The target is a halobacterial output domain-containing protein from Halobacteria, possibly a single domain of it: MNDLTDPRPPLPEWIVDVYEVLCDSCFNPVDEEDVQSVPREQALTVLLTDTDLSLEPEDADHALTRLLERGYFYSVDGELRVTSSETHV

The starting binder is a 118-residue nanobody: EVQLVESGGRLVRTGGSLRLSCAASGSTSSIFLIGWFRQAPGKEREVVALINLNSGGTWHADFVKGRFTISRDNAKNTVYLQMNSLKPEDTAVYYCAAMLWGGTFNYWGQGTQVTVSS

Structure prediction before any mutation:
């Protein structure tokens, strides 16, 4: 995970958990195909209503901001998209 | 399309209880999340509680925690707000709103008036 590739401190584990919840709940929902993008408001409400995270609104907003800053997501016209894990040739 | 109809708002005394209902009709299988909002005269509309119809997870604003509970009855396509220990500052028009998958809160009911007297 932190083996010589990124000089920045690793994200806190709870923020990594937020990333995983969003990927599973917004972008890979159980009963549908992969979702390409979601509004930021929908992502925040998913986090607030998640049974495992128990976030306050400011924590949910902070985590999402950190994930955007670190490139785990990007935003187009107010909609979030997952940054692809590209295969490097 | 989704239509939402709130009911149950009325005048109650401080300390009283009230249950609001939000009946959903139309394309209800598309509803991802329902929220209760309120707006008092001269104030901005604020979120009171949310329920995720996929996961069953709920969220309540701090100003209502321990007093209000959002719940649902899937057999009736109905979401409820149980309001206990009511205070005069809870006086507002209460709205339910629906968020469909991929969207925001785009569907709103007409609102139901709750008035809490001393």
């Amino acid at each position: 995970m932190n083996d010589l590739t990124d000089p920045r401190p690793p994200l806190p584990e709870w923020i990594v958990d937020v990333y995983e919840v969003l990927c599973d709940s917004c972008f890979n929902p159980v009963d549908e195909e992969d979702v390409q993008s979601v509004p930021r408001e929908q992502a925040l409400t998913v986090l607030l209503t998640d049974t495992d995270l128990s976030l306050e609104p400011e924590d949910a907003d902070h985590a999402l901001t950190r994930l955007l800053e670190r490139g785990y997501f990007y935003s187009v016209d107010g909609e979030l998209r997952v940054t692809s894990s590209e295969t490097h040739v | 399309e989704v239509q939402l109809v709130e009911s149950g708002g009325r005048l109650v005394r401080t300390g009283g209880s009230l249950r609001l209902s939000c009946a959903a009709s139309g394309s209800t299988s598309s509803i991802f999340l329902i929220g209760w909002f309120r707006q008092a005269p001269g104030k901005e509309r604020e979120v009171v509680a949310l329920i995720n119809l996929n996961s069953g997870g709920t969220w309540h604003a701090d100003f209502v925690k321990g007093r209000f509970t959002i719940s649902r009855d899937n057999a009736k396509n109905t979401v409820y707000l149980q309001m206990n220990s009511l205070k005069p500052e809870d006086t507002a028009v209460y709205y339910c709103a629906a968020m469909l998958w991929g969207g925001t809160f785009n569907y709103w009911g007409q609102g139901t008036q709750v008035t809490v007297s001393s």

The site centers on a target helix that presents Glu41, Gln42, Thr45, Val46, Leu48 and Thr49. The binder's CDR2 covers the Leu48 and Thr49 end, and CDR1 lies against the middle. CDR3 hydrogen-bonds through its backbone to target Gln42 and reaches the target loop residues Pro29 and Pro39.

Numbering runs sequentially along each chain and follows no antibody scheme. All structures and binding effects here come from computation, not measurement.

## N52Q in CDR2

Placed in the starting design, N52Q is predicted to be highly unfavorable to binding. Binder Asn52 packs against target Thr49 and hydrogen-bonds to it, whereas the Gln52 variant has no reliable modelled pose. Glutamine keeps the amide but carries it one methylene farther out, so this contact probably depends on reach as well as chemistry. Asn52 stays.

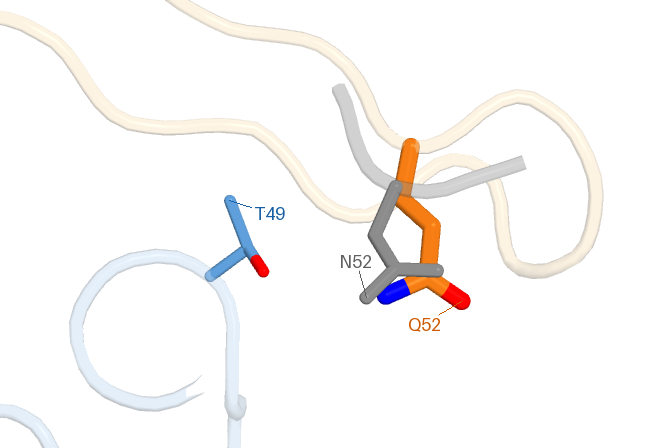
N52Q beside target Thr49, with the old side chain in gray, the new one in orange and the target in blue. Throughout, dashed lines are the polar contacts of just the one model drawn; the text counts only contacts that most of the models share.

## W59M in CDR2

The W59M variant's computed binding falls far short of the starting design's. Binder Trp59 rests on target Leu48, and with methionine there the binder cannot be placed with confidence. Methionine is also hydrophobic, but a thin, flexible chain is presumably a poor replacement for the broad face of an indole. Trp59 is kept.

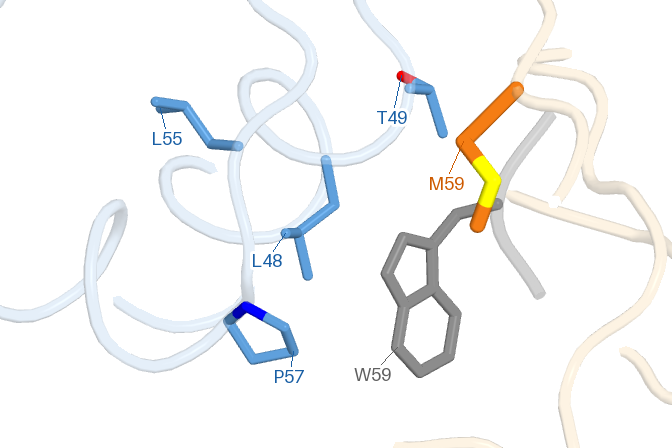
W59M with target Leu48, Thr49, Leu55 and Pro57.

## L33I in CDR1

With L33I, the binder ends up with far better predicted binding than the start. Binder residue 33 packs against target Thr45 both before and after, so the contacts alone do not explain the gain. Isoleucine branches closer to the backbone than leucine and may fit the helix surface more snugly or steady the loop. This variant becomes the best design so far, and Ile33 is carried forward.

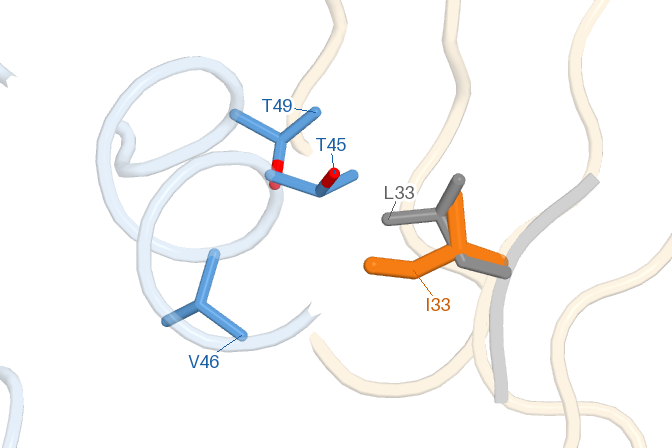
L33I with target Thr45, Val46 and Thr49.

## G102Y in CDR3

G102Y is expected to leave binding about where it is in the L33I design. Binder Gly102 makes a backbone hydrogen bond to target Gln42. Tyrosine keeps it, packs against target Gln36 and Val38, and hydrogen-bonds to Gln36. There appears to be room for a ring here, but the added contacts bring no clear benefit, and the substitution is not kept.

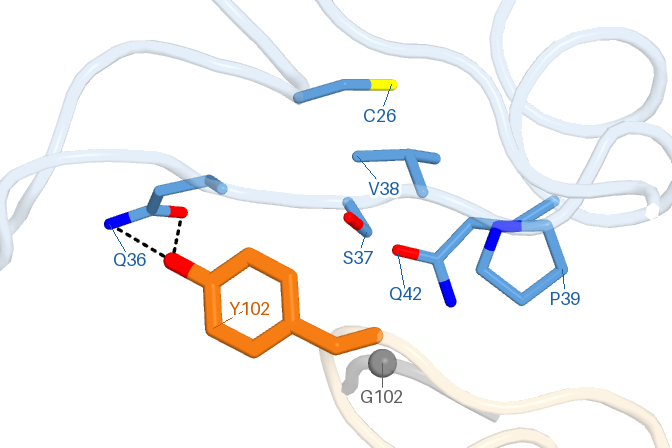
G102Y among target Cys26, Gln36, Ser37, Val38, Pro39 and Gln42.

## N52Y+G102H in CDR2 and CDR3

Set against the best design so far, N52Y+G102H is modelled as a much weaker binder. It yields no dependable pose, so the fate of the hydrogen bonds from binder Asn52 to target Thr49 and from binder Gly102 to target Gln42 is unknown. Position 52 is the likelier culprit, given the results for N52Q and G102Y, but the pair does not separate the effects. Neither substitution is retained.

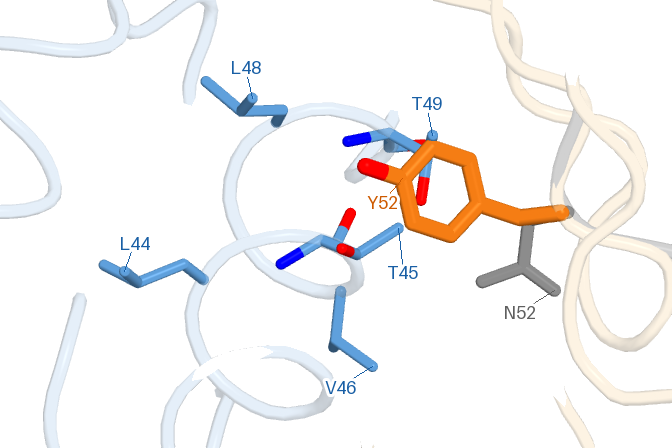
N52Y, with the variant laid onto the earlier design's pose, near target Leu44, Thr45, Val46, Leu48 and Thr49.

## G57Y in CDR2

In the best design so far, G57Y is computed to be strongly unfavorable to binding. Binder Gly57 only grazes target Thr49 and Thr51, while tyrosine packs against both and against Asp50 between them. Binder Leu50 also gains contact with target Leu48, and binder Phe105 with target Thr45. However, the hydrogen bond from binder Asn52 to target Thr49 disappears. The extra packing may come at the expense of a well-placed polar contact, and Gly57 stays.

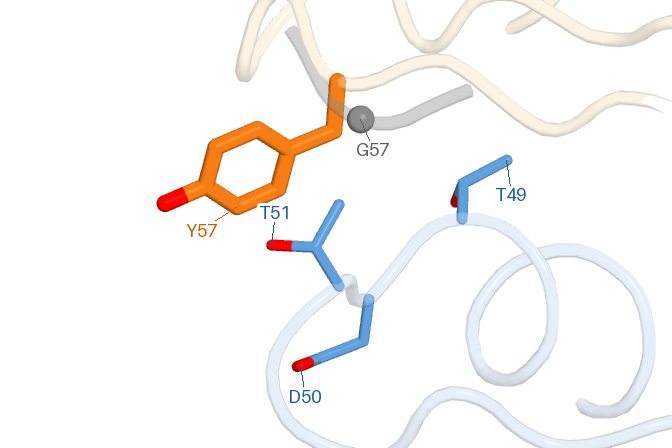
G57Y with target Thr49, Asp50 and Thr51.

## G57A+T104I in CDR2 and CDR3

In predicted binding, G57A+T104I greatly underperforms the best design so far and is dropped. Alanine adds a methyl where binder Gly57 skims target Thr49 and Thr51. Isoleucine removes the hydroxyl of binder Thr104, which lies against target Pro39 and Glu41. The resulting complex is too uncertain to read, and either substitution could be responsible.

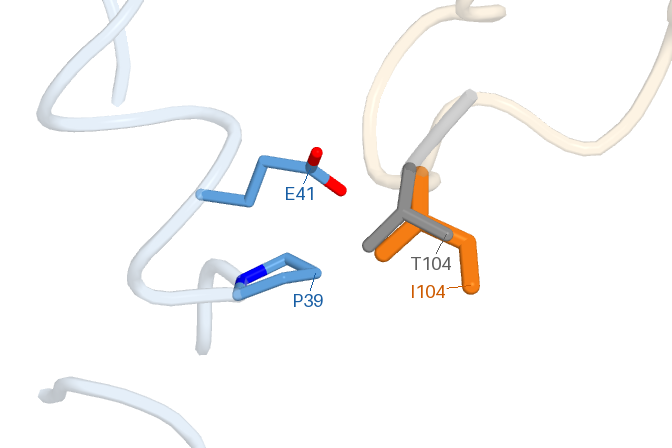
T104I, with the variant laid onto the earlier design's pose, beside target Pro39 and Glu41.

## M99S in CDR3

As for M99S, the binder comes out with far worse computed binding than the best design so far. Binder Met99 packs against target Glu41 and Gln42, and the serine variant finds no convincing placement. Even polar residues like these have methylene groups that a long nonpolar side chain can cover, and serine is probably too short to do so. Met99 remains.

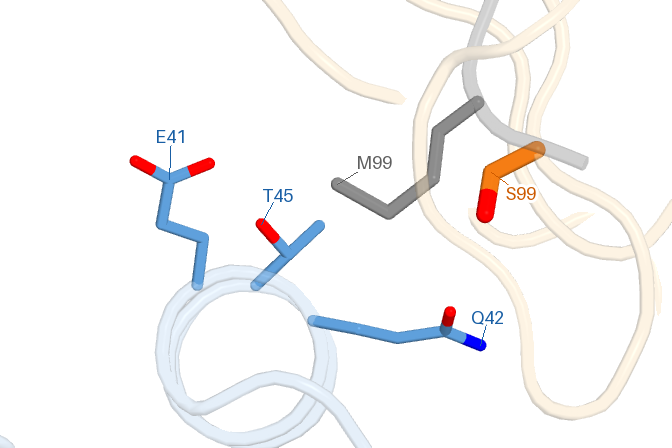
M99S with target Glu41, Gln42 and Thr45.

## L50D+G57D in CDR2

L50D+G57D is expected to weaken binding severely. In the best design so far, binder Leu50 sits against target Thr49, with binder Gly57 close by. The variant docks differently: its Asp50 forms a salt bridge with target Arg81, and its Asp57 contacts target Val35. Added carboxylates plausibly suit the original site poorly, since it offers neutral side chains amid acidic ones. The salt bridge belongs to another pose and does nothing to reinforce the original one. Both substitutions are discarded.

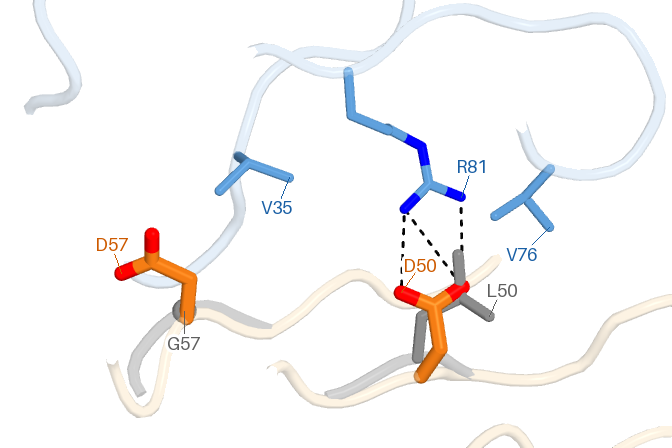
L50D+G57D, with the old binder laid onto the new pose, near target Val35, Val76 and Arg81.

## G57T in CDR2

The G57T variant is predicted to be a far weaker binder than the best design so far. Glycine's light contact with target Thr49 and Thr51 gives way to a complex with no trustworthy pose. Tyrosine and threonine have now each been costly alone, and alanine and aspartate appeared in costly pairs. Binder position 57 may need glycine's small size or backbone freedom, and it stays glycine.

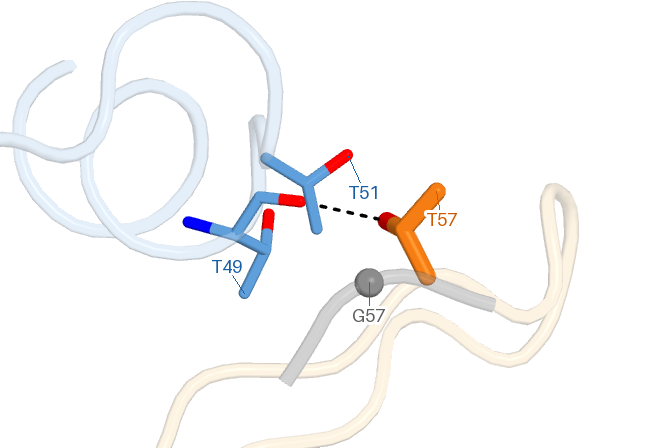
G57T with target Thr49 and Thr51.

## W101Y+G103Q in CDR3

Added to the best design so far, W101Y+G103Q is predicted to favor binding. Binder Trp101 packs against target Ser25, Cys26 and Pro29 in the starting model, but in the L33I design it only brushes target Ser25 and Gln42. Tyr101 lies against the target loop at Pro29 and Glu32, and aromatic rings often pack well on proline. Binder Gln103 keeps glycine's backbone hydrogen bond to target Gln42.

Elsewhere, binder Ile33 picks up target Val46, and binder Phe105 gains a backbone hydrogen bond to target Glu41. The contacts change more at 101 than at 103, but the credit belongs to the pair. Both join Ile33 in the new best design so far.

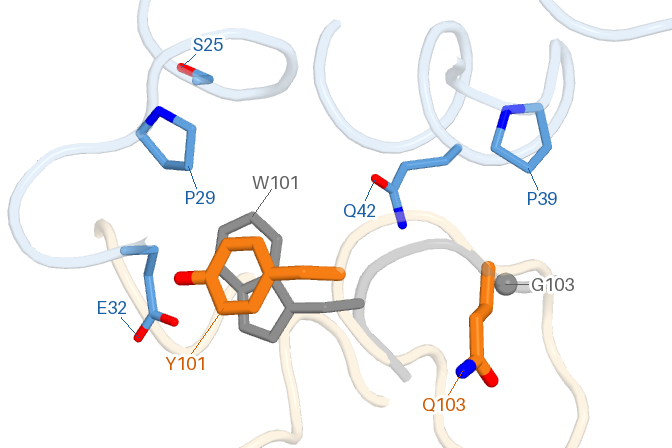
W101Y+G103Q with target Ser25, Pro29, Glu32, Pro39 and Gln42.

## G102D in CDR3

The computed effect of G102D, judged against this updated design, is a large reduction in binding. The backbone hydrogen bond to target Gln42 survives, but binder Tyr101 loses target Pro29 and Glu32, and binder Phe105 loses its bond to target Glu41. Tyrosine was tolerated at 102 in the earlier background, so size alone is an unlikely cause. A negative charge facing an acidic target may instead displace the loop. Gly102 stays.

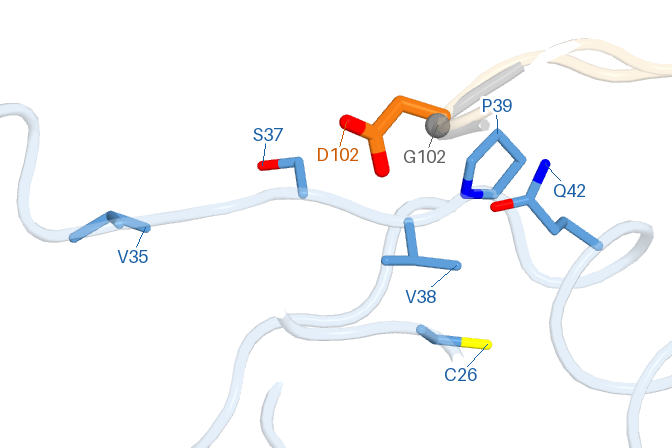
G102D among target Cys26, Val35, Ser37, Val38, Pro39 and Gln42.

## T104P in CDR3

The T104P variant's modelled binding roughly matches that of the best design so far. Binder Thr104 touches target Pro39 and Glu41, whereas proline keeps only Pro39. Binder Leu50 also loses its packing against target Thr49. The interface seems able to absorb these losses and a more constrained backbone, but with no clear gain, Thr104 is kept.

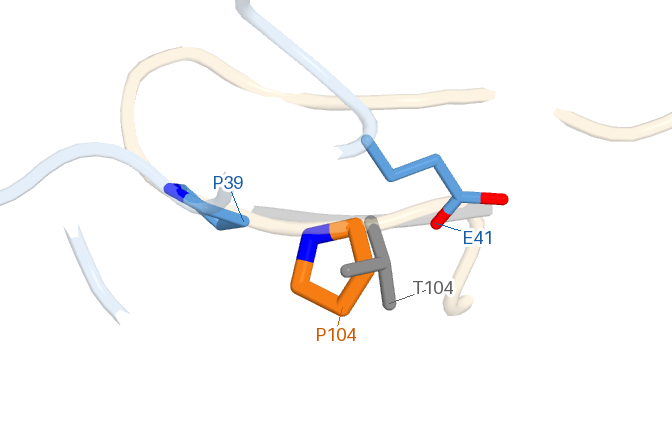
T104P with target Pro39 and Glu41.

## F32L+G102D in CDR1 and CDR3

With F32L+G102D, predicted binding ends up far below that of the best design so far. Binder Phe32 spans target Ser25, Gln42 and Val46, while leucine reaches only Gln42, and the pose shifts. Binder Asp102 keeps the backbone bond to target Gln42, but the binder again loses Tyr101's loop packing and Phe105's hydrogen bond. G102D causes those losses by itself, so the cost of F32L cannot be read from this pair. Neither is carried forward.

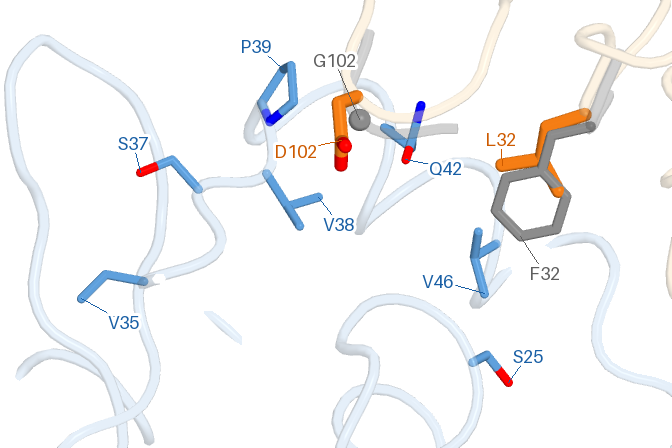
F32L+G102D with target Ser25, Val35, Ser37, Val38, Pro39, Gln42 and Val46.

## Y101G in CDR3

Y101G is expected to weaken binding sharply relative to the best design so far. Removing the ring gives up the packing against target Pro29 and Glu32, leaving only a glancing contact with target Gln42. Binder Phe105 also loses its backbone bond to target Glu41. This suggests that the ring both covers the target loop and helps hold CDR3 in shape. Tyr101 stays.

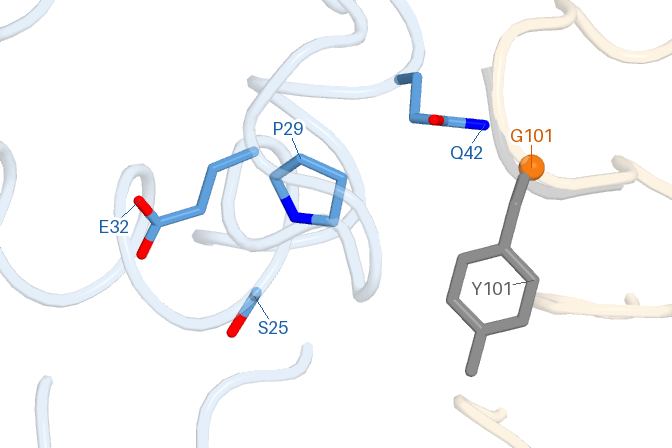
Y101G with target Ser25, Pro29, Glu32 and Gln42.

## Q103G+T104R in CDR3

Set against the best design so far, Q103G+T104R is computed to be a roughly equivalent binder and is not adopted. The restored binder Gly103 keeps the backbone bond to target Gln42. Binder Arg104 contacts target Pro39 but loses threonine's packing against target Glu41, and forms no salt bridge with it. Binder Phe105's bond to Glu41 goes too, so that bond appears dispensable here. Unless the substitutions offset each other, the side chains at 103 and 104 seem to matter little.

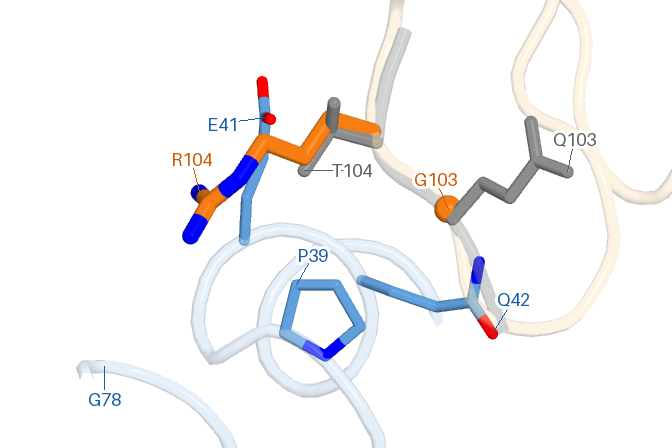
Q103G+T104R with target Pro39, Glu41, Gln42 and Gly78.

## F105V in CDR3

The predicted effect of F105V is a steep drop in binding from the best design so far. Binder Phe105 packs against target Thr45 and hydrogen-bonds through its backbone to target Glu41. With valine, no well-defined pose emerges. Since the previous variant lost that bond at little apparent cost, the missing ring or valine's branching is the more plausible cause. Phe105 is kept.

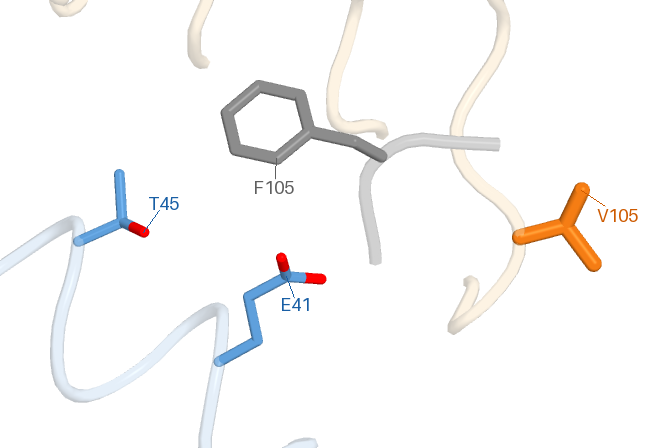
F105V, with the variant laid onto the earlier design's pose, beside target Glu41 and Thr45.

## The final design and what the target favors

The best design overall is L33I+W101Y+G103Q, which has a confidently modelled interface and is predicted to bind far better than the start: EVQLVESGGRLVRTGGSLRLSCAASGSTSSIFIIGWFRQAPGKEREVVALINLNSGGTWHADFVKGRFTISRDNAKNTVYLQMNSLKPEDTAVYYCAAMLYGQTFNYWGQGTQVTVSS

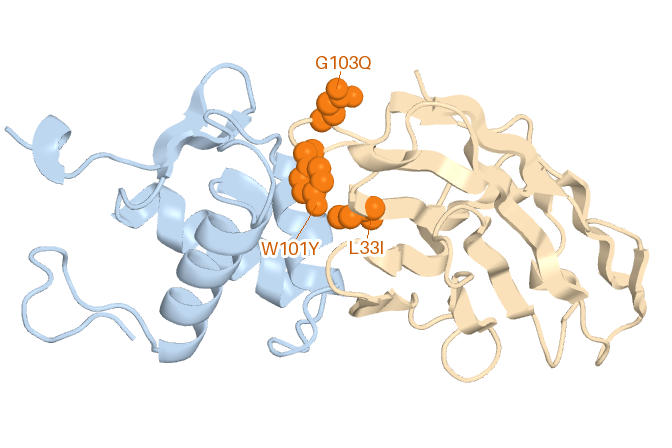
The whole final complex, with the target in pale blue, the binder in pale orange and the side chains that differ from the start as orange spheres.

The predictions favor a binder that covers the target helix with closely fitted nonpolar side chains. On the binder, that means isoleucine rather than leucine at 33 against target Thr45 and Val46, a broad ring at 59 on target Leu48, a long chain at 99 across target Glu41 and Gln42, and a ring at 105 on target Thr45. Binder Phe32 and Leu50 complete this surface, though neither was varied alone. Near target Thr49, the favored binder residues are the short, hydrogen-bonding Asn52 and a glycine at 57.

In CDR3, the models favor a backbone that hydrogen-bonds to target Gln42 along binder residues 100 to 103, with Tyr101 against target Pro29 and Glu32. Binder positions 103 and 104 look more permissive. The predictions argue against lengthening residue 52, adding a side chain at 57, cutting down the side chains at 59, 99 or 105, removing the ring at 101, and placing aspartate at 102 or at 50 and 57 together. Extra contacts alone do not improve predicted binding, especially when they disturb the existing fit along the helix.